User: Which surface of the target, an Hpt domain-containing protein from a Planctomycetales bacterium, does this 67-residue minibinder cover?

Target: MKPTEDVLDREAALSAALHDPSLLSQLVGLFAGYYPGLLDDIRDAVSAQDSVQVRETVHRLKGAIGTFHSREAFQTARKLEAMAKDGELADAMLTYRQLAEQVLTLAAVLDHLVLELQSETANG

Starting binder: PPFEPSAYTQRRIREFQENGGLPEPGIPTFEDIHLLRLIDLIEIRRRRGQASPADEATKRAAVRALQ

The predicted pose of the binder on its target:
Amino acid sequence: MKPTEDVLDREAALSAALHDPSLLSQLVGLFAGYYPGLLDDIRDAVSAQDSVQVRETVHRLKGAIGTFHSREAFQTARKLEAMAKDGELADAMLTYRQLAEQVLTLAAVLDHLVLELQSETANG
Amino acid sequence: PPFEPSAYTQRRIREFQENGGLPEPGIPTFEDIHLLRLIDLIEIRRRRGQASPADEATKRAAVRALQ
């Protein structure tokens, strides 16, 4: 597994939630319910070579990823969005697979962060 | 301590989830929900006497971004 720092800047993610474990937990929960459908829609749009649908759906995922300051996944989403904007989807499935892997890893790291914070709050 | 979203924010979250996050007029984005939650938290901290120095600037920025 890649180093956690490449996946998520922990301090930036905590700061986005004003260091409130409850706020972070709620955002992470909302993200967990949101991203799987987006990934499915992006895959389908890439397979169909539907540049408009790829761009629009990736844009939504990119916004959610940006909320957590996940630099690696955000950059891959930007790349796929740019490919779609330019109509250059020949290698988009490879970029999509990279994005999907990075989003799954991000979600796991976020879940772990929430559990750590909840444990610290309960012990405090 | 944990806090609850305002009734307004709870309704906006339901709208977001029921719509599947599709980009439609009047439906909040994921980013909008984040901003609403920041505003809710800042208001609760103020009511509890727990405000931080940066809270009002953060709240103003969130309100502007939602417009």

Expert: It covers a mostly helical patch, from Leu18 on a target loop, past Leu23 and Leu30, to Arg60 and Phe68. All structures and binding changes here are computed, not measured. Each round is compared with the template, the best design so far.

User: Binder Gly20 grazes target Tyr34 and Arg60, while binder Phe30 nestles among target Leu30, Phe31, Tyr34, Ala64, Thr67 and Phe68. Tell me if G20A with F30K compromises binding.

Expert: Yes, predicted binding is badly compromised, and no reliable pose emerges. Burying lysine's charge in a greasy pocket is probably costly, though G20A may contribute.

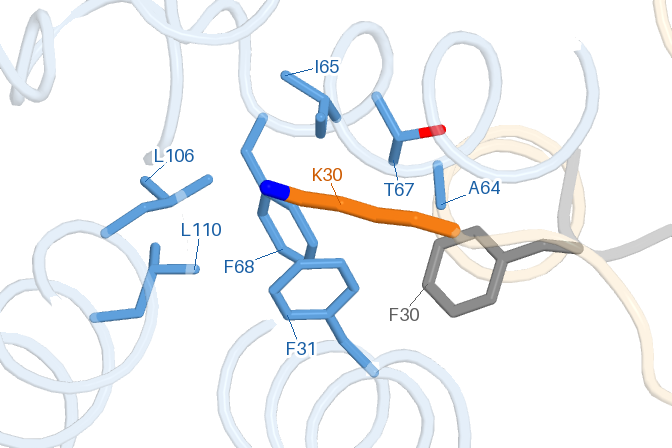
F30K overlaid on the template's pose near target Phe31, Ala64, Thr67 and Phe68, with old side chains gray, new ones orange and target residues blue. These views use one predicted model apiece and draw its polar contacts as dashes; the text goes by what most predictions agree on, which may be fewer bonds.

User: Binder Pro23 rests on target Arg60, and binder Arg45 brushes target Leu18. Should P23E with R45Y go into affinity maturation?

Expert: No; the pair seems to undermine modelled binding severely, leaving the pose uncertain. Losing proline may loosen the binder's loop, but neither mutation is tested alone.

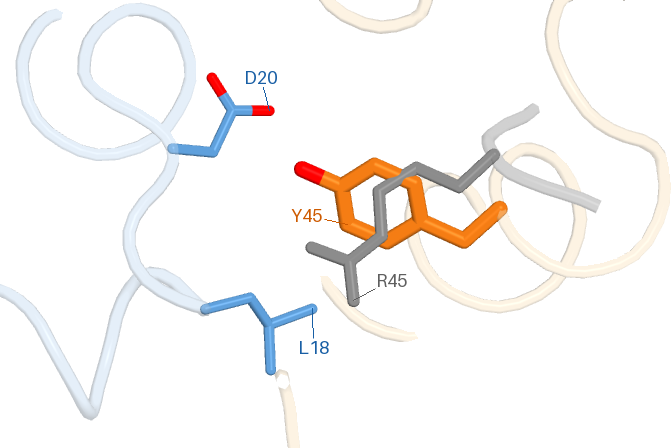
R45Y beside target Leu18 and Asp20.

User: Binder Gln17 lies against target Leu30. Suppose someone swaps in Q17L. Is that an upgrade?

Expert: No, a large predicted downgrade, without a dependable pose. Leucine looks a natural partner for leucine, so the contact doesn't explain this.

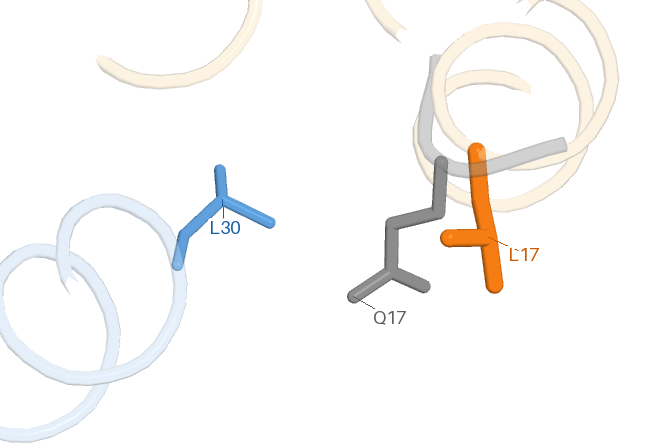
Q17L overlaid on the template's pose beside target Leu30.

User: Binder Phe16 meets target Leu30 and Tyr34, binder Gly20 skims target Tyr34 and Arg60, and binder Leu41 touches target Leu18, Asp20 and Leu23. Do F16Y, G20S and L41N together compromise binding?

Expert: Yes, heavily, in the prediction, and the binder finds no convincing placement. Making two hydrophobic contacts more polar may be the cost, but the blame can't be divided.

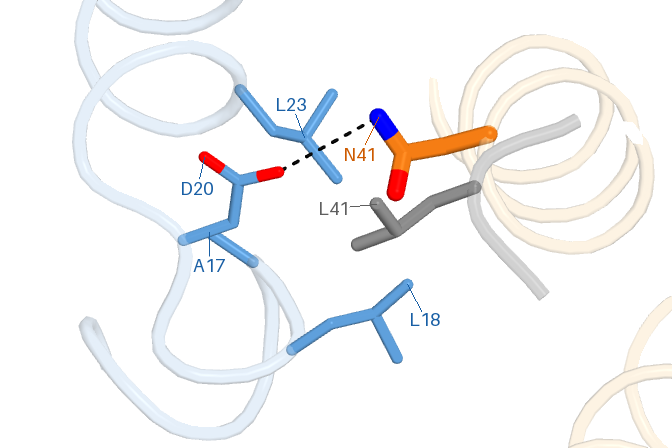
L41N near target Leu18, Asp20 and Leu23.

User: Binder Thr58, on the third helix, hardly reaches target Leu18. Should T58R go in?

Expert: Yes; it seems to boost predicted binding and joins the template. Arginine lies against target Leu18 and hydrogen-bonds to target Ser15, including its backbone. Its length probably bridges a gap that threonine cannot.

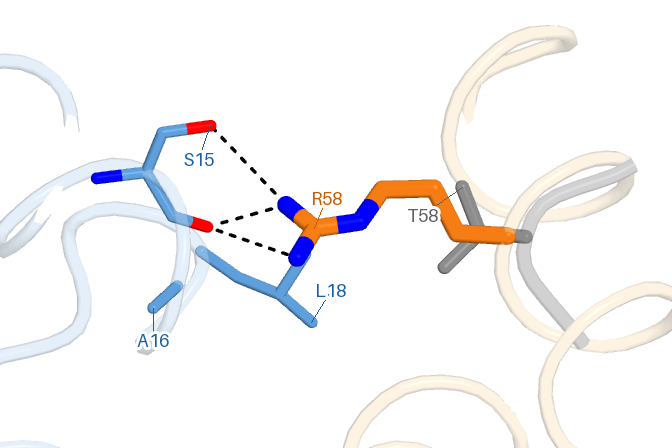
T58R with target Ser15, Ala16 and Leu18.

User: Binder Phe30 occupies the pocket around target Phe31 and Phe68. Would F30M be an upgrade?

Expert: No, a steep computed downgrade. Methionine keeps most contacts but loses target Thr67, while binder His34 gains packing on target Ala16. The pocket apparently wants a broad, rigid ring as well as hydrophobicity.

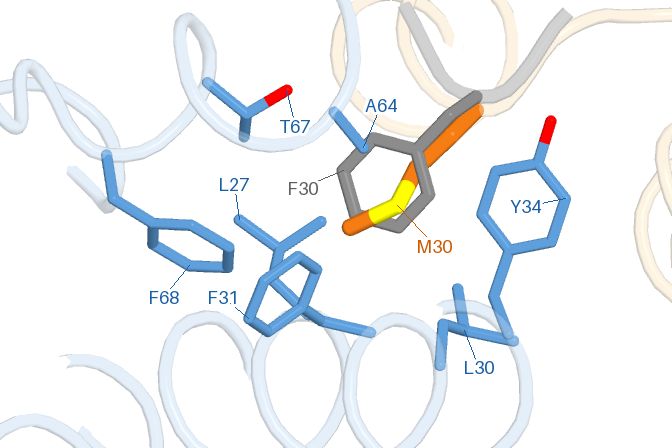
F30M among target Leu30, Phe31, Tyr34, Ala64, Thr67 and Phe68.

User: Binder His34 hydrogen-bonds to the backbone of target Ala16 and touches target Leu27 and Thr67. Tell me if H34W compromises binding.

Expert: Yes, modelled binding weakens. Tryptophan keeps those interactions and adds packing against target Ala16, so the contacts offer no explanation; its bulk may fit less comfortably.

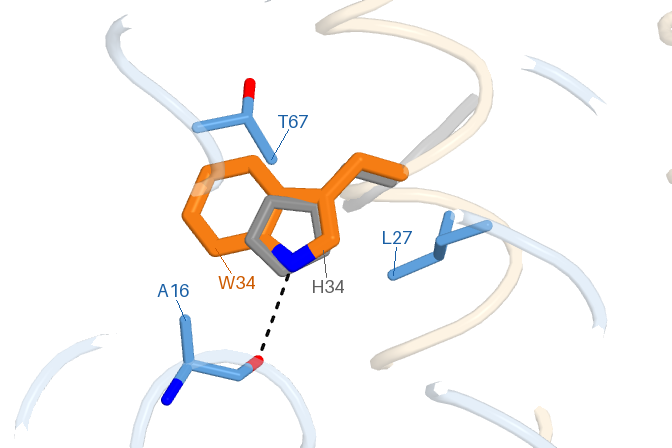
H34W with target Ala16, Leu27 and Thr67.

User: Binder Ile42 leans on target Leu18. Does I42V belong in affinity maturation?

Expert: It's optional; predicted binding seems unaffected, and the template keeps isoleucine. The shorter valine only grazes target Leu18, while binder Arg45 gains a salt bridge with target Asp20, perhaps compensating.

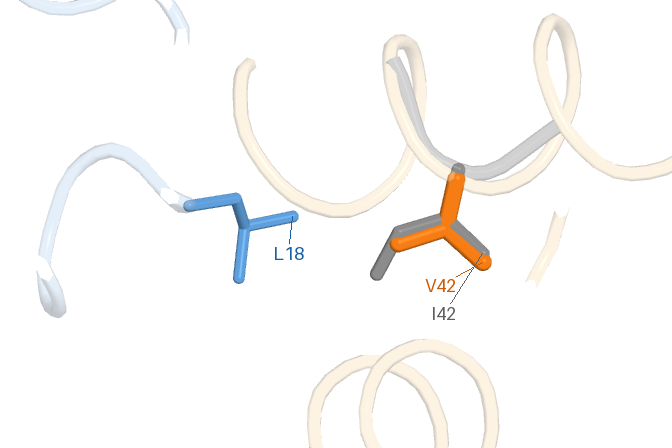
I42V beside target Leu18.

User: Binder Phe16 contacts target Leu30 and Tyr34, binder Glu31 contacts target Gly63, and binder Arg58 holds target Ser15 and Leu18. Suppose F16I, E31F and R58A go in together. An upgrade?

Expert: No, a major predicted downgrade, with no trustworthy pose. Alanine cannot make arginine's side-chain hydrogen bonds, and phenylalanine may crowd the target helix, but no single cause is isolated.

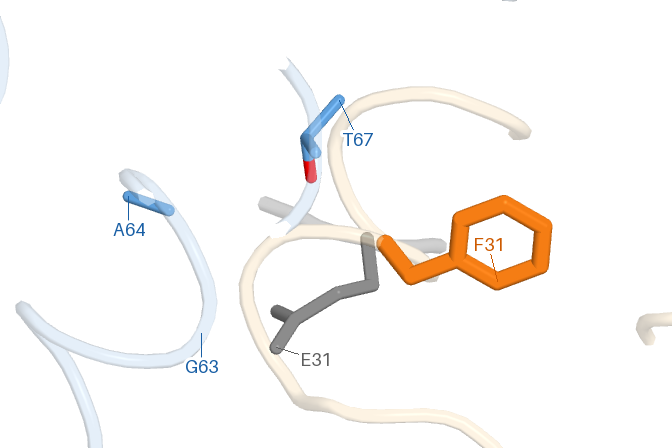
E31F near target Gly63, Ala64 and Thr67.

User: Binder Phe3 touches target Leu23 and bonds through its backbone to target Gln26. Binder Gly20 just reaches target Tyr34, and binder Leu22 skims target Arg60. Tell me if F3L, G20E and L22A compromise binding.

Expert: They don't; they strengthen it in the prediction, and all enter the template. Binder Leu3 brushes target Ser22, binder Glu20 target Tyr34 and Arg60, and binder Ala22 target Arg60. Glutamate may complement arginine's charge, but such faint contacts neither explain the gain nor single out a mutation.

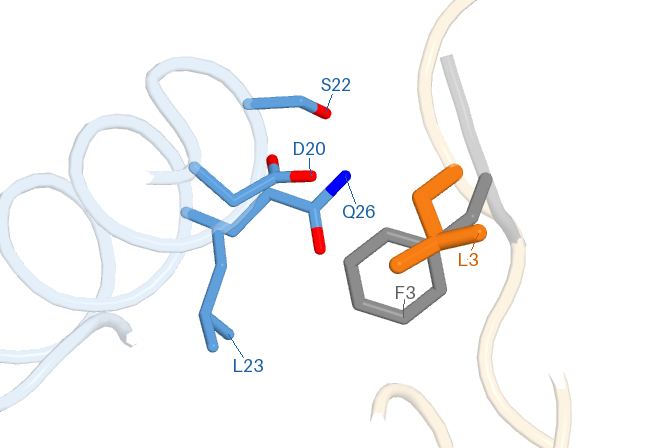
F3L near target Ser22, Leu23 and Gln26.

User: Binder Leu3 has only that light touch on target Ser22. Should L3I go in?

Expert: Optional; computed binding hardly moves, so leucine stays. Isoleucine skims target Asp20 and Ser22, probably too lightly for its branching to matter.

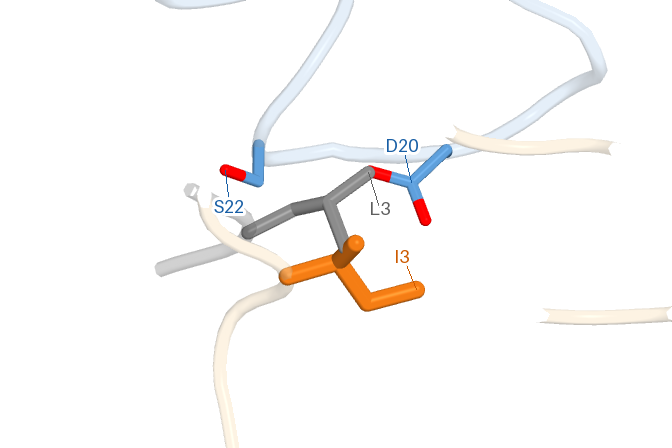
L3I beside target Asp20 and Ser22.

User: Binder Glu4 has no lasting target contact, while binder Arg37 rests on target Leu23 and hydrogen-bonds to target Gln26. Would E4V with R37M be an upgrade?

Expert: Yes, a predicted upgrade, and both carry forward. Binder Val4 still lacks a lasting contact, while binder Met37 lies against target Leu23 and Gln26. Binder Leu3 now meets target Leu23, and binder Glu20 nears the like-charged target Asp41. An uncharged chain may suit this leucine-rich stretch, though E4V could contribute.

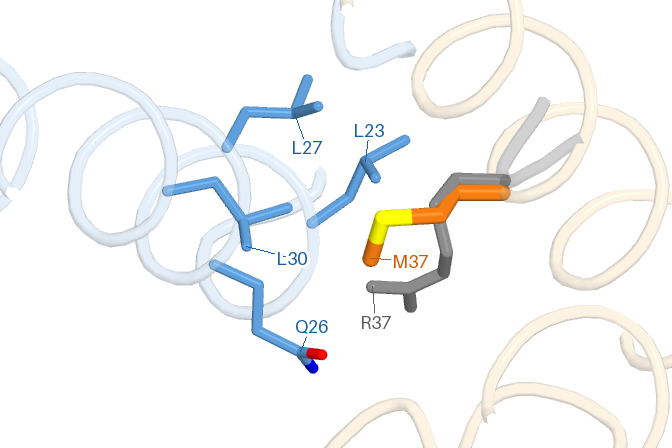
R37M with target Leu23, Gln26, Leu27 and Leu30.

User: In this template, binder Leu3 touches target Leu23 and makes backbone hydrogen bonds to target Ser22 and Gln26. Does L3M compromise binding?

Expert: No, predicted binding is intact but no better, so leucine remains. Methionine keeps those interactions and adds packing on target Ser22, while binder Pro5 and Ile13 reach target Gln26 and Leu30, respectively. Backbone bonding may matter more here than side-chain shape.

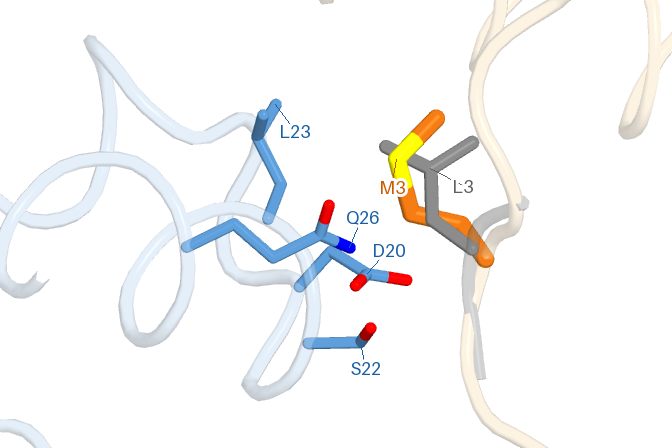
L3M with target Ser22, Leu23 and Gln26.

User: Binder Met37 covers target Leu23 and Gln26, and binder Leu41 meets target Leu18, Asp20 and Leu23. Should M37I with L41Q go in?

Expert: No; they seem to undermine modelled binding. Isoleucine keeps methionine's partners, and glutamine retains both target leucines while hydrogen-bonding to target Asp20. Binder Leu3 loses both backbone bonds, though binder Pro1 gains one to target Ser22. A polar group between leucines may be costly, but either mutation could be responsible.

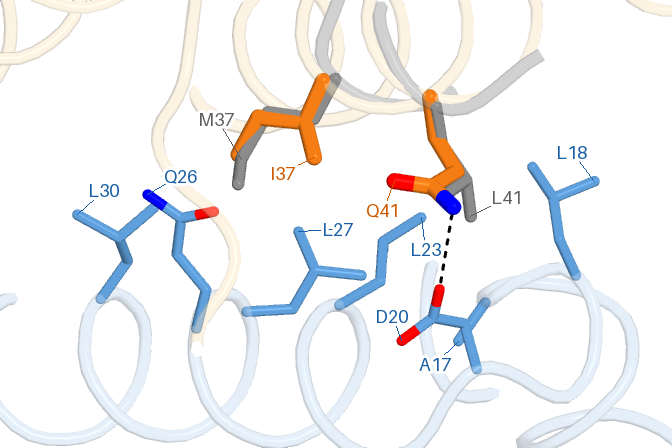
L41Q and M37I near target Leu18, Asp20, Leu23 and Gln26.

User: Binder Ala22 sits just within reach of target Arg60. Suppose someone swaps in A22K. An upgrade?

Expert: No, more of a wash in the prediction, and alanine stays. Lysine also only brushes target Arg60. Binder Glu20 loses both its backbone bond to that arginine and its unfavorable closeness to target Asp41, which may cancel out.

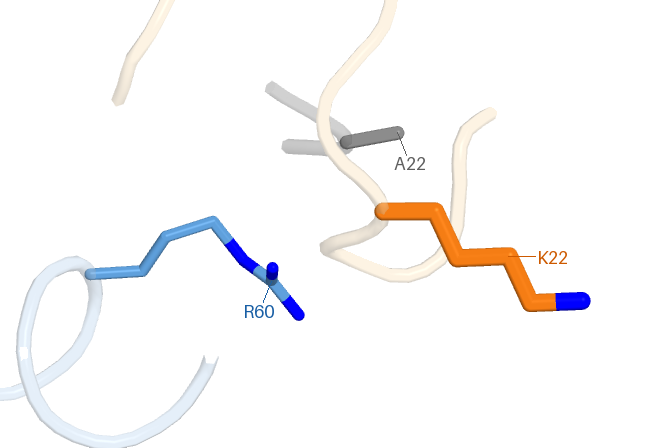
A22K beside target Arg60.

User: Binder Leu3 still touches target Leu23, its backbone bonded to target Ser22 and Gln26. Tell me if L3Y compromises binding.

Expert: No, computed binding holds level, and the template is unchanged. Tyrosine preserves those interactions, again suggesting a tolerant position. Elsewhere, small shifts go both ways: binder Phe30 gains target Leu27, for instance, while binder Met37 loses target Gln26.

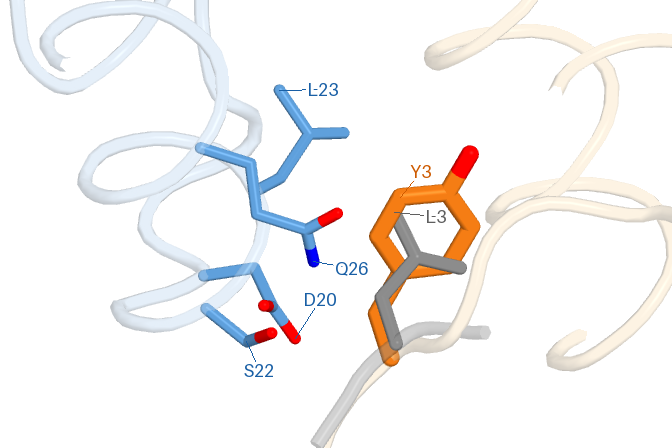
L3Y with target Ser22, Leu23 and Gln26.

User: Which design is best overall?

Expert: The template carrying F3L, E4V, G20E, L22A, R37M and T58R. It is predicted to bind far better than the start, with a confidently modelled interface.

Final binder: PPLVPSAYTQRRIREFQENEGAPEPGIPTFEDIHLLMLIDLIEIRRRRGQASPADEARKRAAVRALQ

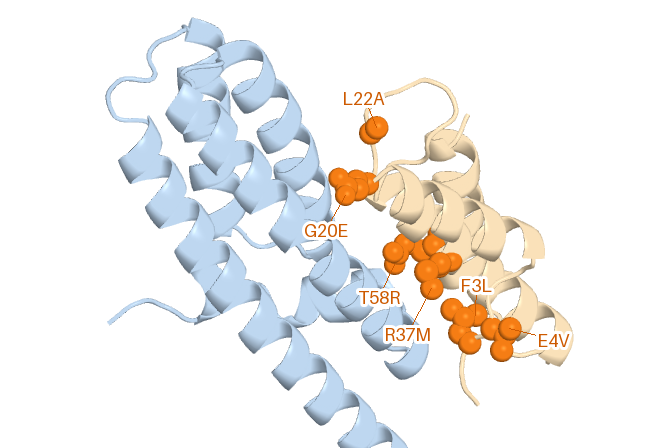
The whole final complex, target pale blue and binder pale orange, with side chains that differ from the start as orange spheres.

User: What does this target want from a binder?

Expert: The predictions favor phenylalanine at binder position 30, in the pocket around target Phe31, Tyr34 and Phe68. They also favor binder His34 bonding to target Ala16, binder Gln17 against target Leu30, and binder Arg58 reaching target Ser15.

Less certainly, since these change only alongside other mutations, they favor hydrophobic binder Met37 and Leu41 over target Leu23, binder Phe16 against target Tyr34, and binder Pro23 against target Arg60. Binder position 3 accepts several hydrophobic side chains, position 22 takes alanine or lysine, and position 42 isoleucine or valine.

The predictions argue against methionine at binder position 30, tryptophan at 34 and leucine at 17, and more tentatively against a charge at 30 or a polar amide at 41.